User: A phenylalanine sits on a strand of this bacterial polymer-forming cytoskeletal protein, amid hydrophobic and charged neighbours. What does a nanobody need to bind there?

Target: MFDRGKQDSTADGVASLIDEHMRITGSVVSSGDIILAGGVEGEIKCRNLFVEGNATLTGNITADEAVIAGNVSGEVKSAVLRIKSSGNFDGIIRASGIEVEDGAVVSAKFRKSRK

Starting nanobody: QLQLVESGGGLVQPGGSLRLSCEASGFTSKSLMDYWYRQAPGKQRELVAFILSDGYTRYADSVKGRFTISRDNAKNTVYLQMNSLRPEDTAIYYCAKLGWVNGRFDLYWGKGTPVTVSS

Backbone model:
């Protein structure tokens, strides 16, 4: 049994894929990683989240790390948020670390984490 | 040093074939997903195909039935076999890898390999 907090802990796992044909209204909750290629209206709570370039999320993200290459409107709570050059973000960021690549479109307010 | 290096591009006539390779060096963990993207001059970069860590594959509608993505884990290499090539397939082709380097979760990009389909 191995359990490493930051390396190889997911080496054997498969991320959950919400593919481009899926549209979810509601809550997506996973203890693992999620790749979003489709659409979500509501919330995603997971370990690491990747939002693909044509994907759309409206609502809330709670994740350890979030990488946004697509379209997100709402609130992100994470330890790290990375917005790639293709990313579009509009809303509220509650993150300890933020990286924004050249070319990204960002309209955001930074707010203190609740509690 | 961490790198993704594409190769196999070039000039080919319509109806021809090419096989692109993407060799990863410096990665120590299996990726969650490997991608091929392409970007034609003046256009946005678009997804061509992907392969998940468990082998599940998907393709853009424009390349279904003509292109095949595959992976050789022993060589740490991802391939794109391109058959029945058309002028509209002309682009710079990029591989990308979603995963971890030194604990950093990110999407990592290669530098691209040009493909020209022309008489």
């Amino acid at each position: 049994m191995f359990d490493r907090g930051k390396q190889d802990s997911t080496a054997d796992g498969v991320a959950s894929l919400i593919d481009e044909h899926m549209r979810i209204t509601g809550s997506v909750v996973s203890s693992g990683d999620i790749i979003l290629a489709g659409g979500v209206e509501g919330e995603i709570k997971c370990r690491n989240l990747f939002v693909e370039g044509n994907a759309t999320l409206t609502g809330n993200i709670t994740a350890d790390e979030a990488v946004i290459a697509g379209n997100v409107s709402g609130e992100v709570k994470s330890a790290v948020l990375r917005i790639k050059s293709s990313g579009n973000f509009d809303g509220i960021i509650r993150a300890s670390g933020i990286e924004v690549e050249d070319g990204a479109v960002v309209s955001a307010k930074f707010r203190k984490s609740r509690k | 040093q961490l790198q993704l290096v594409e190769s196999g591009g070039g000039l080919v006539q319509p109806g021809g074939s090419l096989r692109l390779s993407c060799e990863a060096s410096g990665f120590t963990s299996k990726s969650l997903m490997d991608y091929w993207y392409r970007q034609a001059p003046g256009k946005q970069r678009e997804l061509v195909a992907f392969i998940l860590s468990d082998g599940y594959t998907r393709y853009a509608d424009s390349v279904k039935g003509r292109f095949t993505i595959s992976r050789d884990n022993a060589k740490n290499t991802v391939y794109l076999q391109m058959n029945s090539l058309r002028p509209e397939d002309t682009a710079i082709y990029y591989c990308a890898k979603l995963g971890w380097v030194n604990g950093r979760f990110d999407l990592y990009w290669g530098k691209g390999t040009p493909v020209t389909v022309s008489s």

Advisor: That residue is target F50, numbering each chain sequentially rather than by an antibody scheme. All structures and outcomes here are computed, not measured.

User: The first round changes the binder with M33A and L107I. M33 rests on target I35, and L107 on target F50. What happens?

Advisor: The variant is predicted to bind far more tightly and becomes the running best. A33 only grazes target I35, while I107 contacts target F50 and K84. The pair may fit the strands better, though neither change can be credited alone.

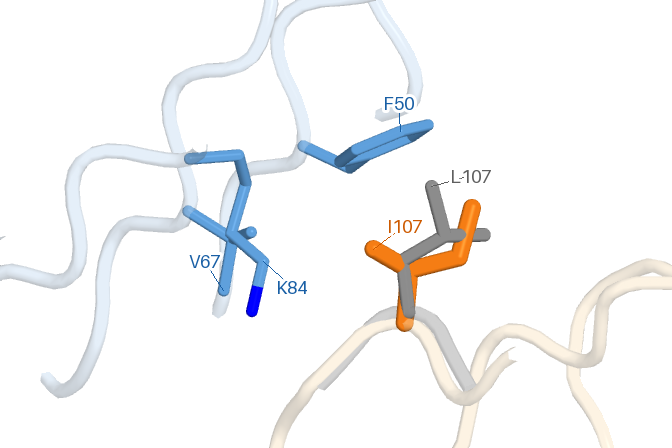
L107I beside target F50, V67 and K84, with the old side chain gray, the new orange and target residues blue. These views use one predicted model apiece and draw its polar contacts as dashes; only those that persist from model to model count as bonds in the text.

User: On that background, what about binder changes L32Y and F50Y? The leucine touches target A15 and D33, the phenylalanine target L17.

Advisor: Predicted binding is much weaker, so neither stays. Y32 meets target G13 and hydrogen-bonds to target D33, and Y50 retains target L17. The nanobody shifts, perhaps to accommodate the added bulk.

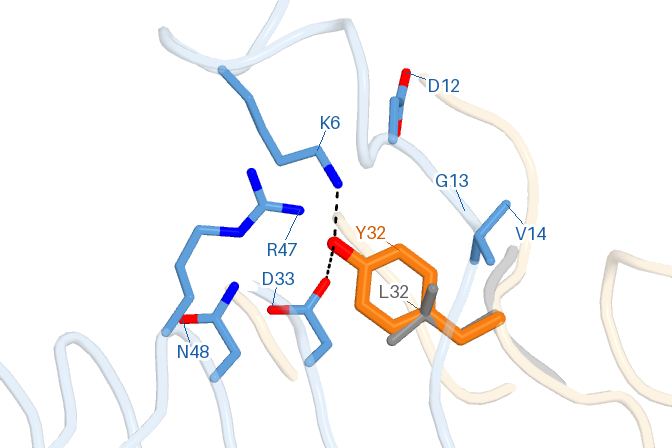
L32Y near target G13, V14 and D33.

User: And Y35L with L98W? Y35 contacts target F50 and hydrogen-bonds to target E52; L98 lies against target I35 and F50.

Advisor: This pair is predicted to bind far more weakly and is dropped. W98 spreads across more of the target, but the pose moves and L35 has no stable partner. Losing the tyrosine's contacts and crowding at 98 could both contribute.

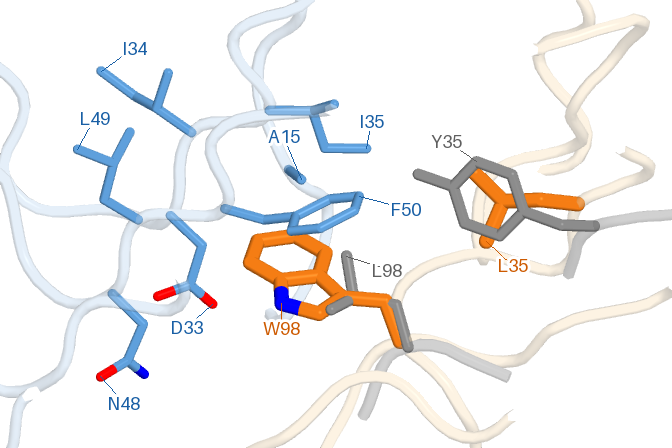
L98W and Y35L near target A15, D33, I35 and F50.

User: How do S29T and F105V fare? S29 touches target T10. F105 nestles among target N48, L49, F50, E65 and V67, with backbone hydrogen bonds to target E65 and R82.

Advisor: Much weaker binding is predicted, leaving the running best in place. No reliable pose emerges; valine may be too small to replace the ring.

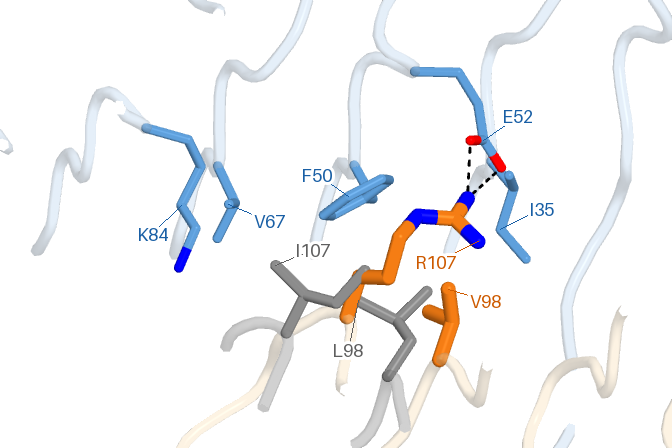
L98V and I107R near target I35, F50 and K84.

User: One round comes before that one in the series: L98V with I107R. L98 contacts target I35 and F50, and I107 target F50 and K84. How does it compare?

Advisor: Against the same running best, it is predicted to bind far more weakly and is dropped. Its placement is uncertain. Plausibly, it strips hydrophobic cover from target F50 and brings positive charge near target K84.

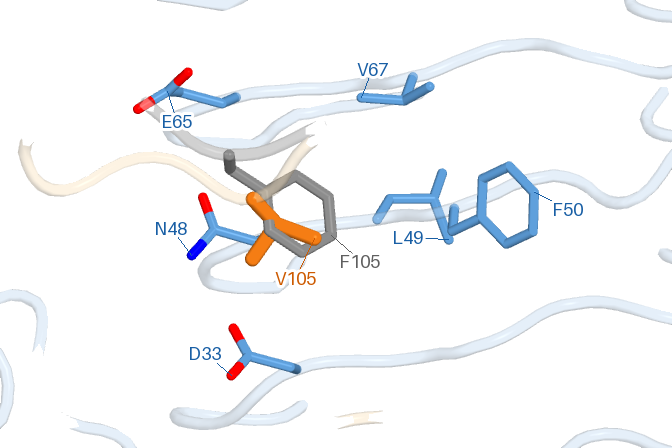
F105V overlaid on the earlier pose, near target N48, F50 and V67.

User: What about D54V and W100Y? D54 lies against target V14, and W100 against target D33.

Advisor: This design is predicted to bind more tightly, and both changes join the running best. Y100 hydrogen-bonds to target D33 and N48, V54 keeps target V14, and binder L32 gains target G13 and V14. Each new side chain seems suited to its neighbours.

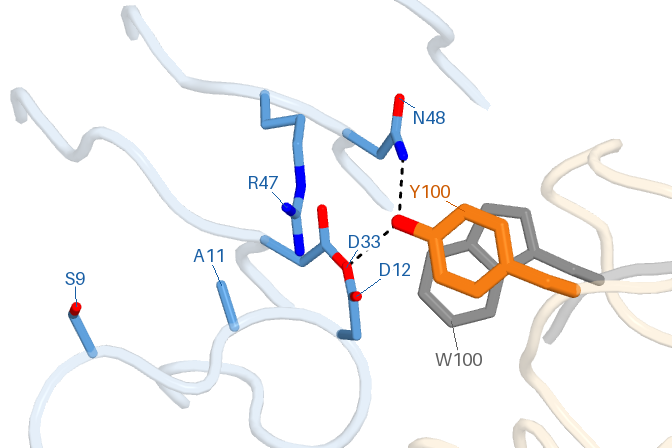
W100Y near target D33, R47 and N48.

User: Next are F50R and F105Q. Binder F50 covers target L17 and I35, and F105 the patch around target V67.

Advisor: They are predicted to weaken binding greatly and are discarded. R50 forms salt bridges with target E20 and E52, but Q105 merely skims its patch. The new charge pairs apparently cannot replace the aromatic packing.

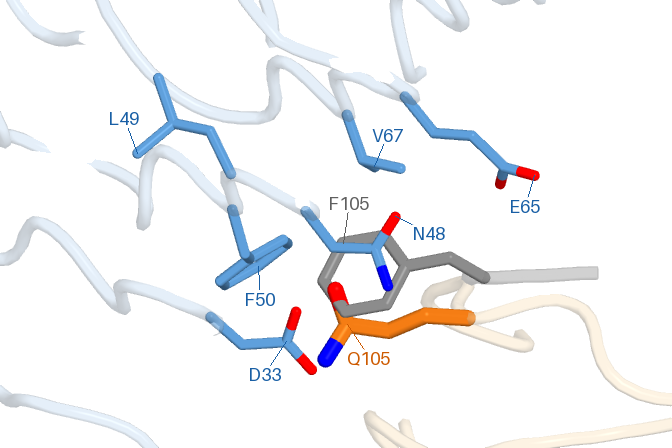
F105Q near target N48, L49, E65 and V67.

User: And L32T with S53G? L32 touches target G13, V14 and D33; S53 hydrogen-bonds to the backbone of target G13.

Advisor: The variant is predicted to bind more weakly, so the running best holds. Both new residues make only faint contact, and binder V54 loses target V14. Smaller side chains probably loosen the hold on this loop.

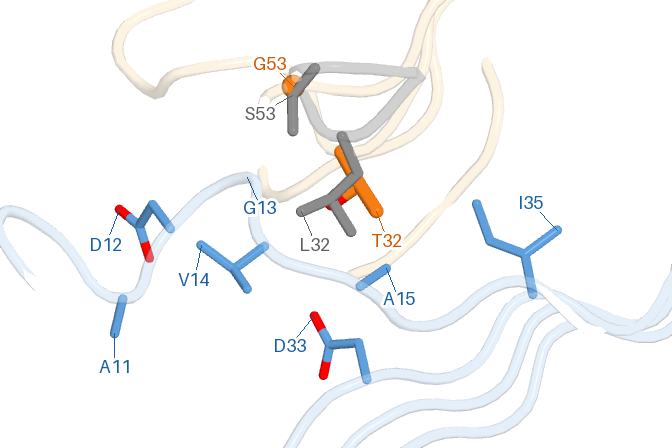
L32T and S53G near target G13, V14 and D33.

User: What of D106Y and I107H? D106 contacts target R82 and forms a salt bridge with target K84, while I107 touches target F50 and K84.

Advisor: Predicted binding falls sharply, and neither is kept. There is no dependable pose to inspect, but removing the acid that pairs with the lysine is a plausible cost.

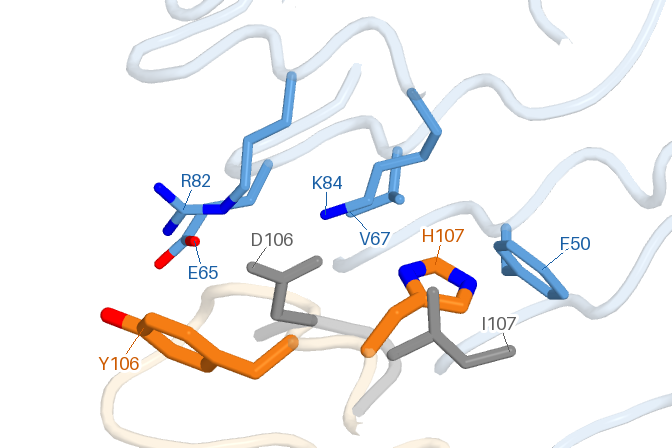
D106Y and I107H overlaid on the earlier pose, near target F50, R82 and K84.

User: How about R58V and Y100L? R58 forms salt bridges with target E20 and E52; Y100 hydrogen-bonds to target D33 and N48.

Advisor: This one is predicted to bind more weakly and is set aside. V58 just brushes target L17, and L100 target N48. Neither side chain can make the lost polar bonds, which likely explains the decline.

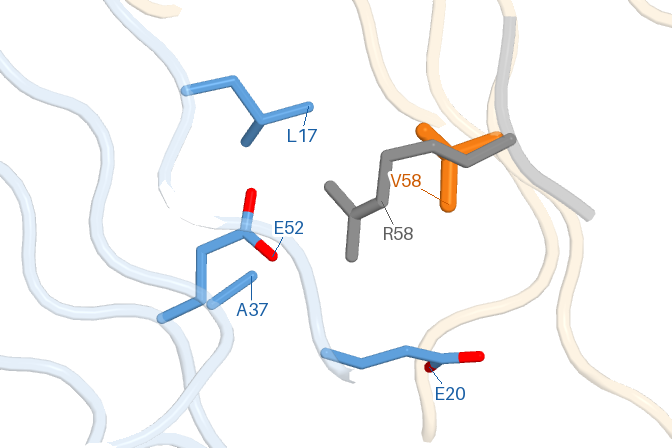
R58V near target L17, E20 and E52.

User: Take F105K and D106E. F105 sits against target F50 and V67, and D106 pairs with target K84.

Advisor: Far weaker binding is expected, so the running best stands. The nanobody has no trustworthy placement. Since glutamate preserves the charge, lysine on a partly hydrophobic patch is the likelier cause.

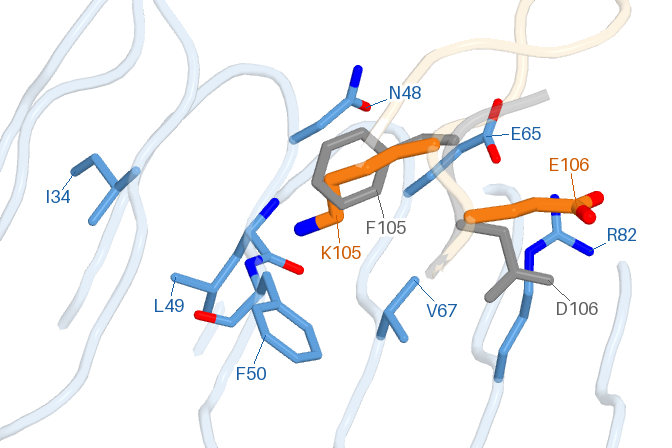
F105K and D106E overlaid on the earlier pose, near target F50, V67 and R82.

User: And Y56P with R104T? Y56 touches target L17. R104 lies against target R82, despite their like charges, and forms a salt bridge with target E99.

Advisor: The pair is predicted to bind much more weakly and is dropped. P56 has no lasting contact, T104 hardly reaches target E65 and R82, and binder R58 trades target E20 and E52 for D19. Lost packing and charge pairing may both matter.

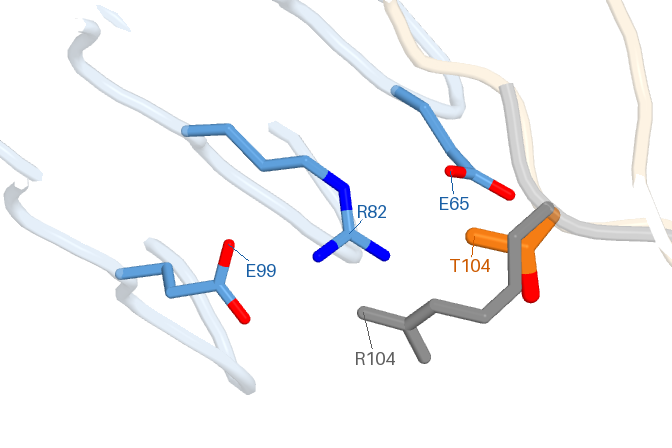
R104T near target E65, R82 and E99.

User: What do S53A and Y100W do? S53 hydrogen-bonds to target G13, and Y100 to target D33 and N48.

Advisor: Predicted binding is about the same, and the running best is retained. A53 grazes target G13, while W100 rests on target D33. Those hydrogen bonds seem dispensable, hinting that D54V mattered more in the earlier gain.

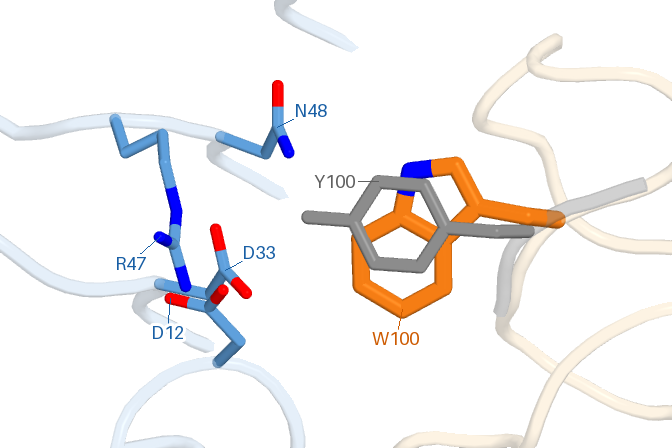
Y100W near target D33 and N48.

User: Consider Y35E and D106N. Y35 contacts target F50 and E52, and D106 target R82 and K84.

Advisor: This design is predicted to bind far more weakly and is not kept. The pose shifts, with E35 near target E52 and N106 hydrogen-bonding to target K84. Repulsion between the acids probably compounds the lost ring and salt bridge.

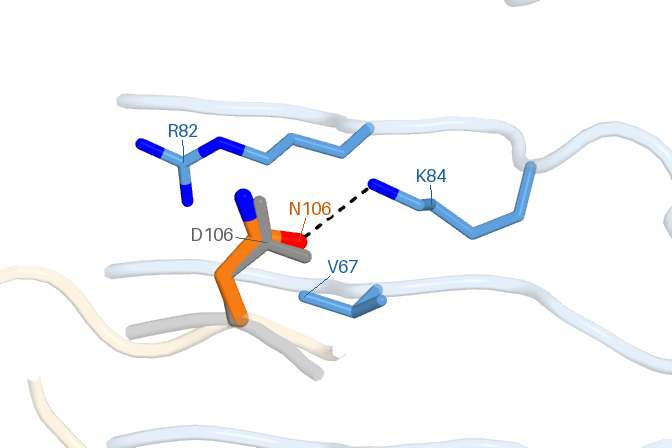
D106N near target V67, R82 and K84.

User: What about restoring two starting residues with V54D and I107L? V54 touches target V14, and I107 target F50 and K84.

Advisor: Weaker binding is predicted, so valine and isoleucine stay. D54 finds no steady partner, whereas L107 keeps both contacts and adds a backbone hydrogen bond to target K84. That suggests a cost at 54, without isolating it.

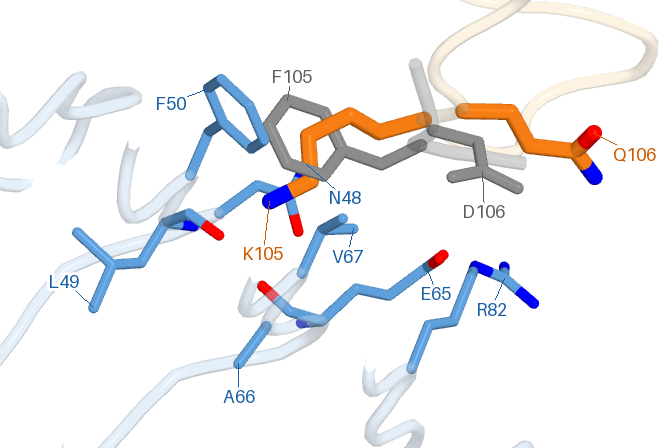
F105K and D106Q overlaid on the earlier pose, near target F50, V67 and R82.

User: Just before that reversion in the series come F105K and D106Q. F105 covers target F50 and V67, and D106 pairs with target K84. How do they compare?

Advisor: Against the same running best, the variant is predicted to bind much more weakly and is discarded. No credible pose results. With either glutamate or glutamine beside it, lysine appears a poor substitute for the ring.

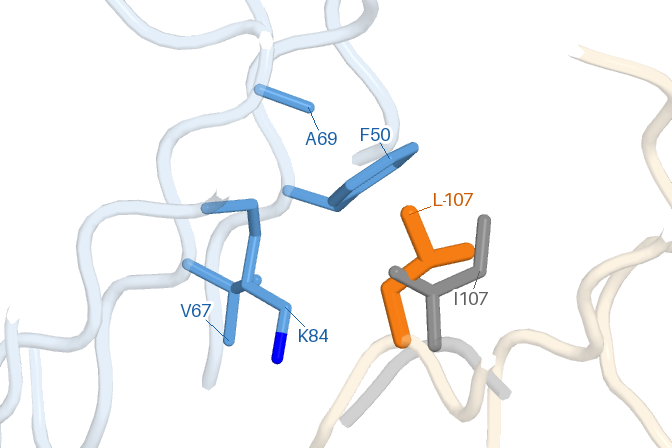
I107L near target F50, V67 and K84.

User: And R104T with I107Y? R104 contacts target R82 and E99, and I107 target F50 and K84.

Advisor: Predicted binding drops steeply, so neither is adopted. Y107 touches target F50 and A69, with a backbone hydrogen bond to target K84, but T104 loses the salt bridge to target E99. Both threonine variants share that loss, making it a plausible cause.

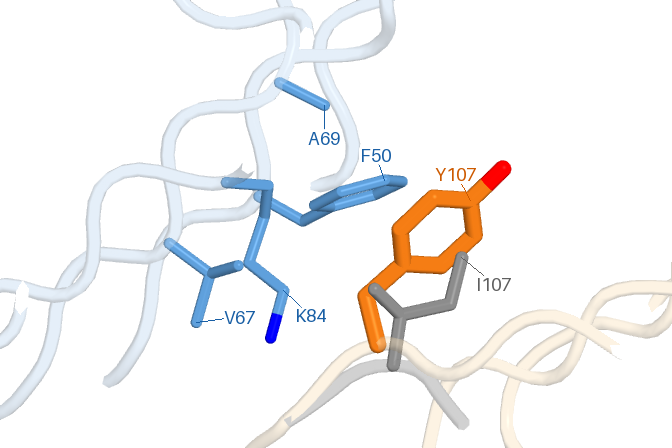
I107Y near target F50, A69 and K84.

User: What happens with Y35N and F105V? Both rings touch target F50, and Y35 hydrogen-bonds to target E52.

Advisor: The variant is predicted to bind far more weakly and is dropped. In a shifted pose, N35 scarcely reaches target E52 and V105 retains only target F50. The shorter side chains probably leave too much surface uncovered.

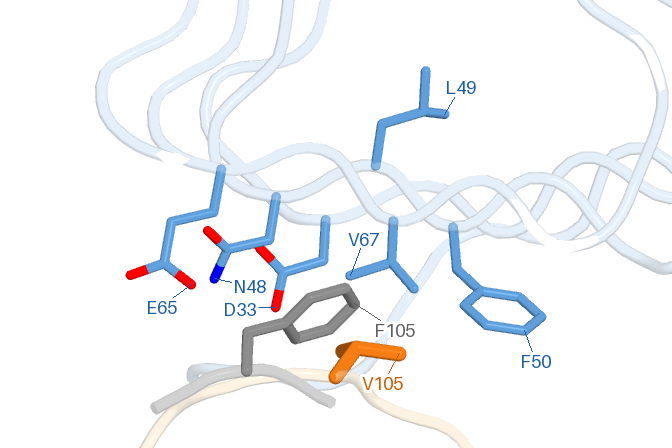
F105V near target N48, F50, E65 and V67.

User: Which design ranks best overall?

Advisor: The one carrying M33A, D54V, W100Y and L107I, which is predicted to bind far more tightly than the start, with a confidently modelled interface.

Its sequence: QLQLVESGGGLVQPGGSLRLSCEASGFTSKSLADYWYRQAPGKQRELVAFILSVGYTRYADSVKGRFTISRDNAKNTVYLQMNSLRPEDTAIYYCAKLGYVNGRFDIYWGKGTPVTVSS

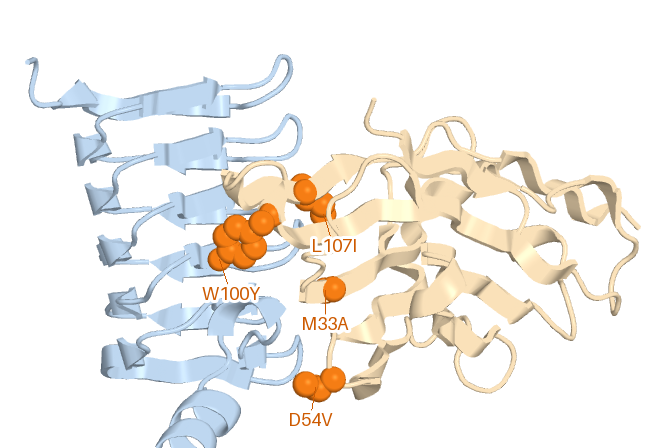
The final complex, with the target pale blue, the binder pale orange and side chains that differ from the start as orange spheres.

User: So what does this target want from a binder?

Advisor: The predictions favor hydrophobic cover around target F50, from aromatic binder Y35 and F105 and aliphatic L98 and I107. Binder F50 and Y56 cover target L17, while L32 and V54 meet target V14. Around that core, they favor complementary charges: binder R58 for target E20 and E52, R104 for target E99, and D106 for target K84. Alanine suits binder position 33, and either tyrosine or tryptophan serves at 100.

Because changes come in pairs, these individual preferences are inferences. The predictions argue against small or polar replacements for the binder's rings at 35 and 105, resizing L32 or L98, and giving up the salt bridges.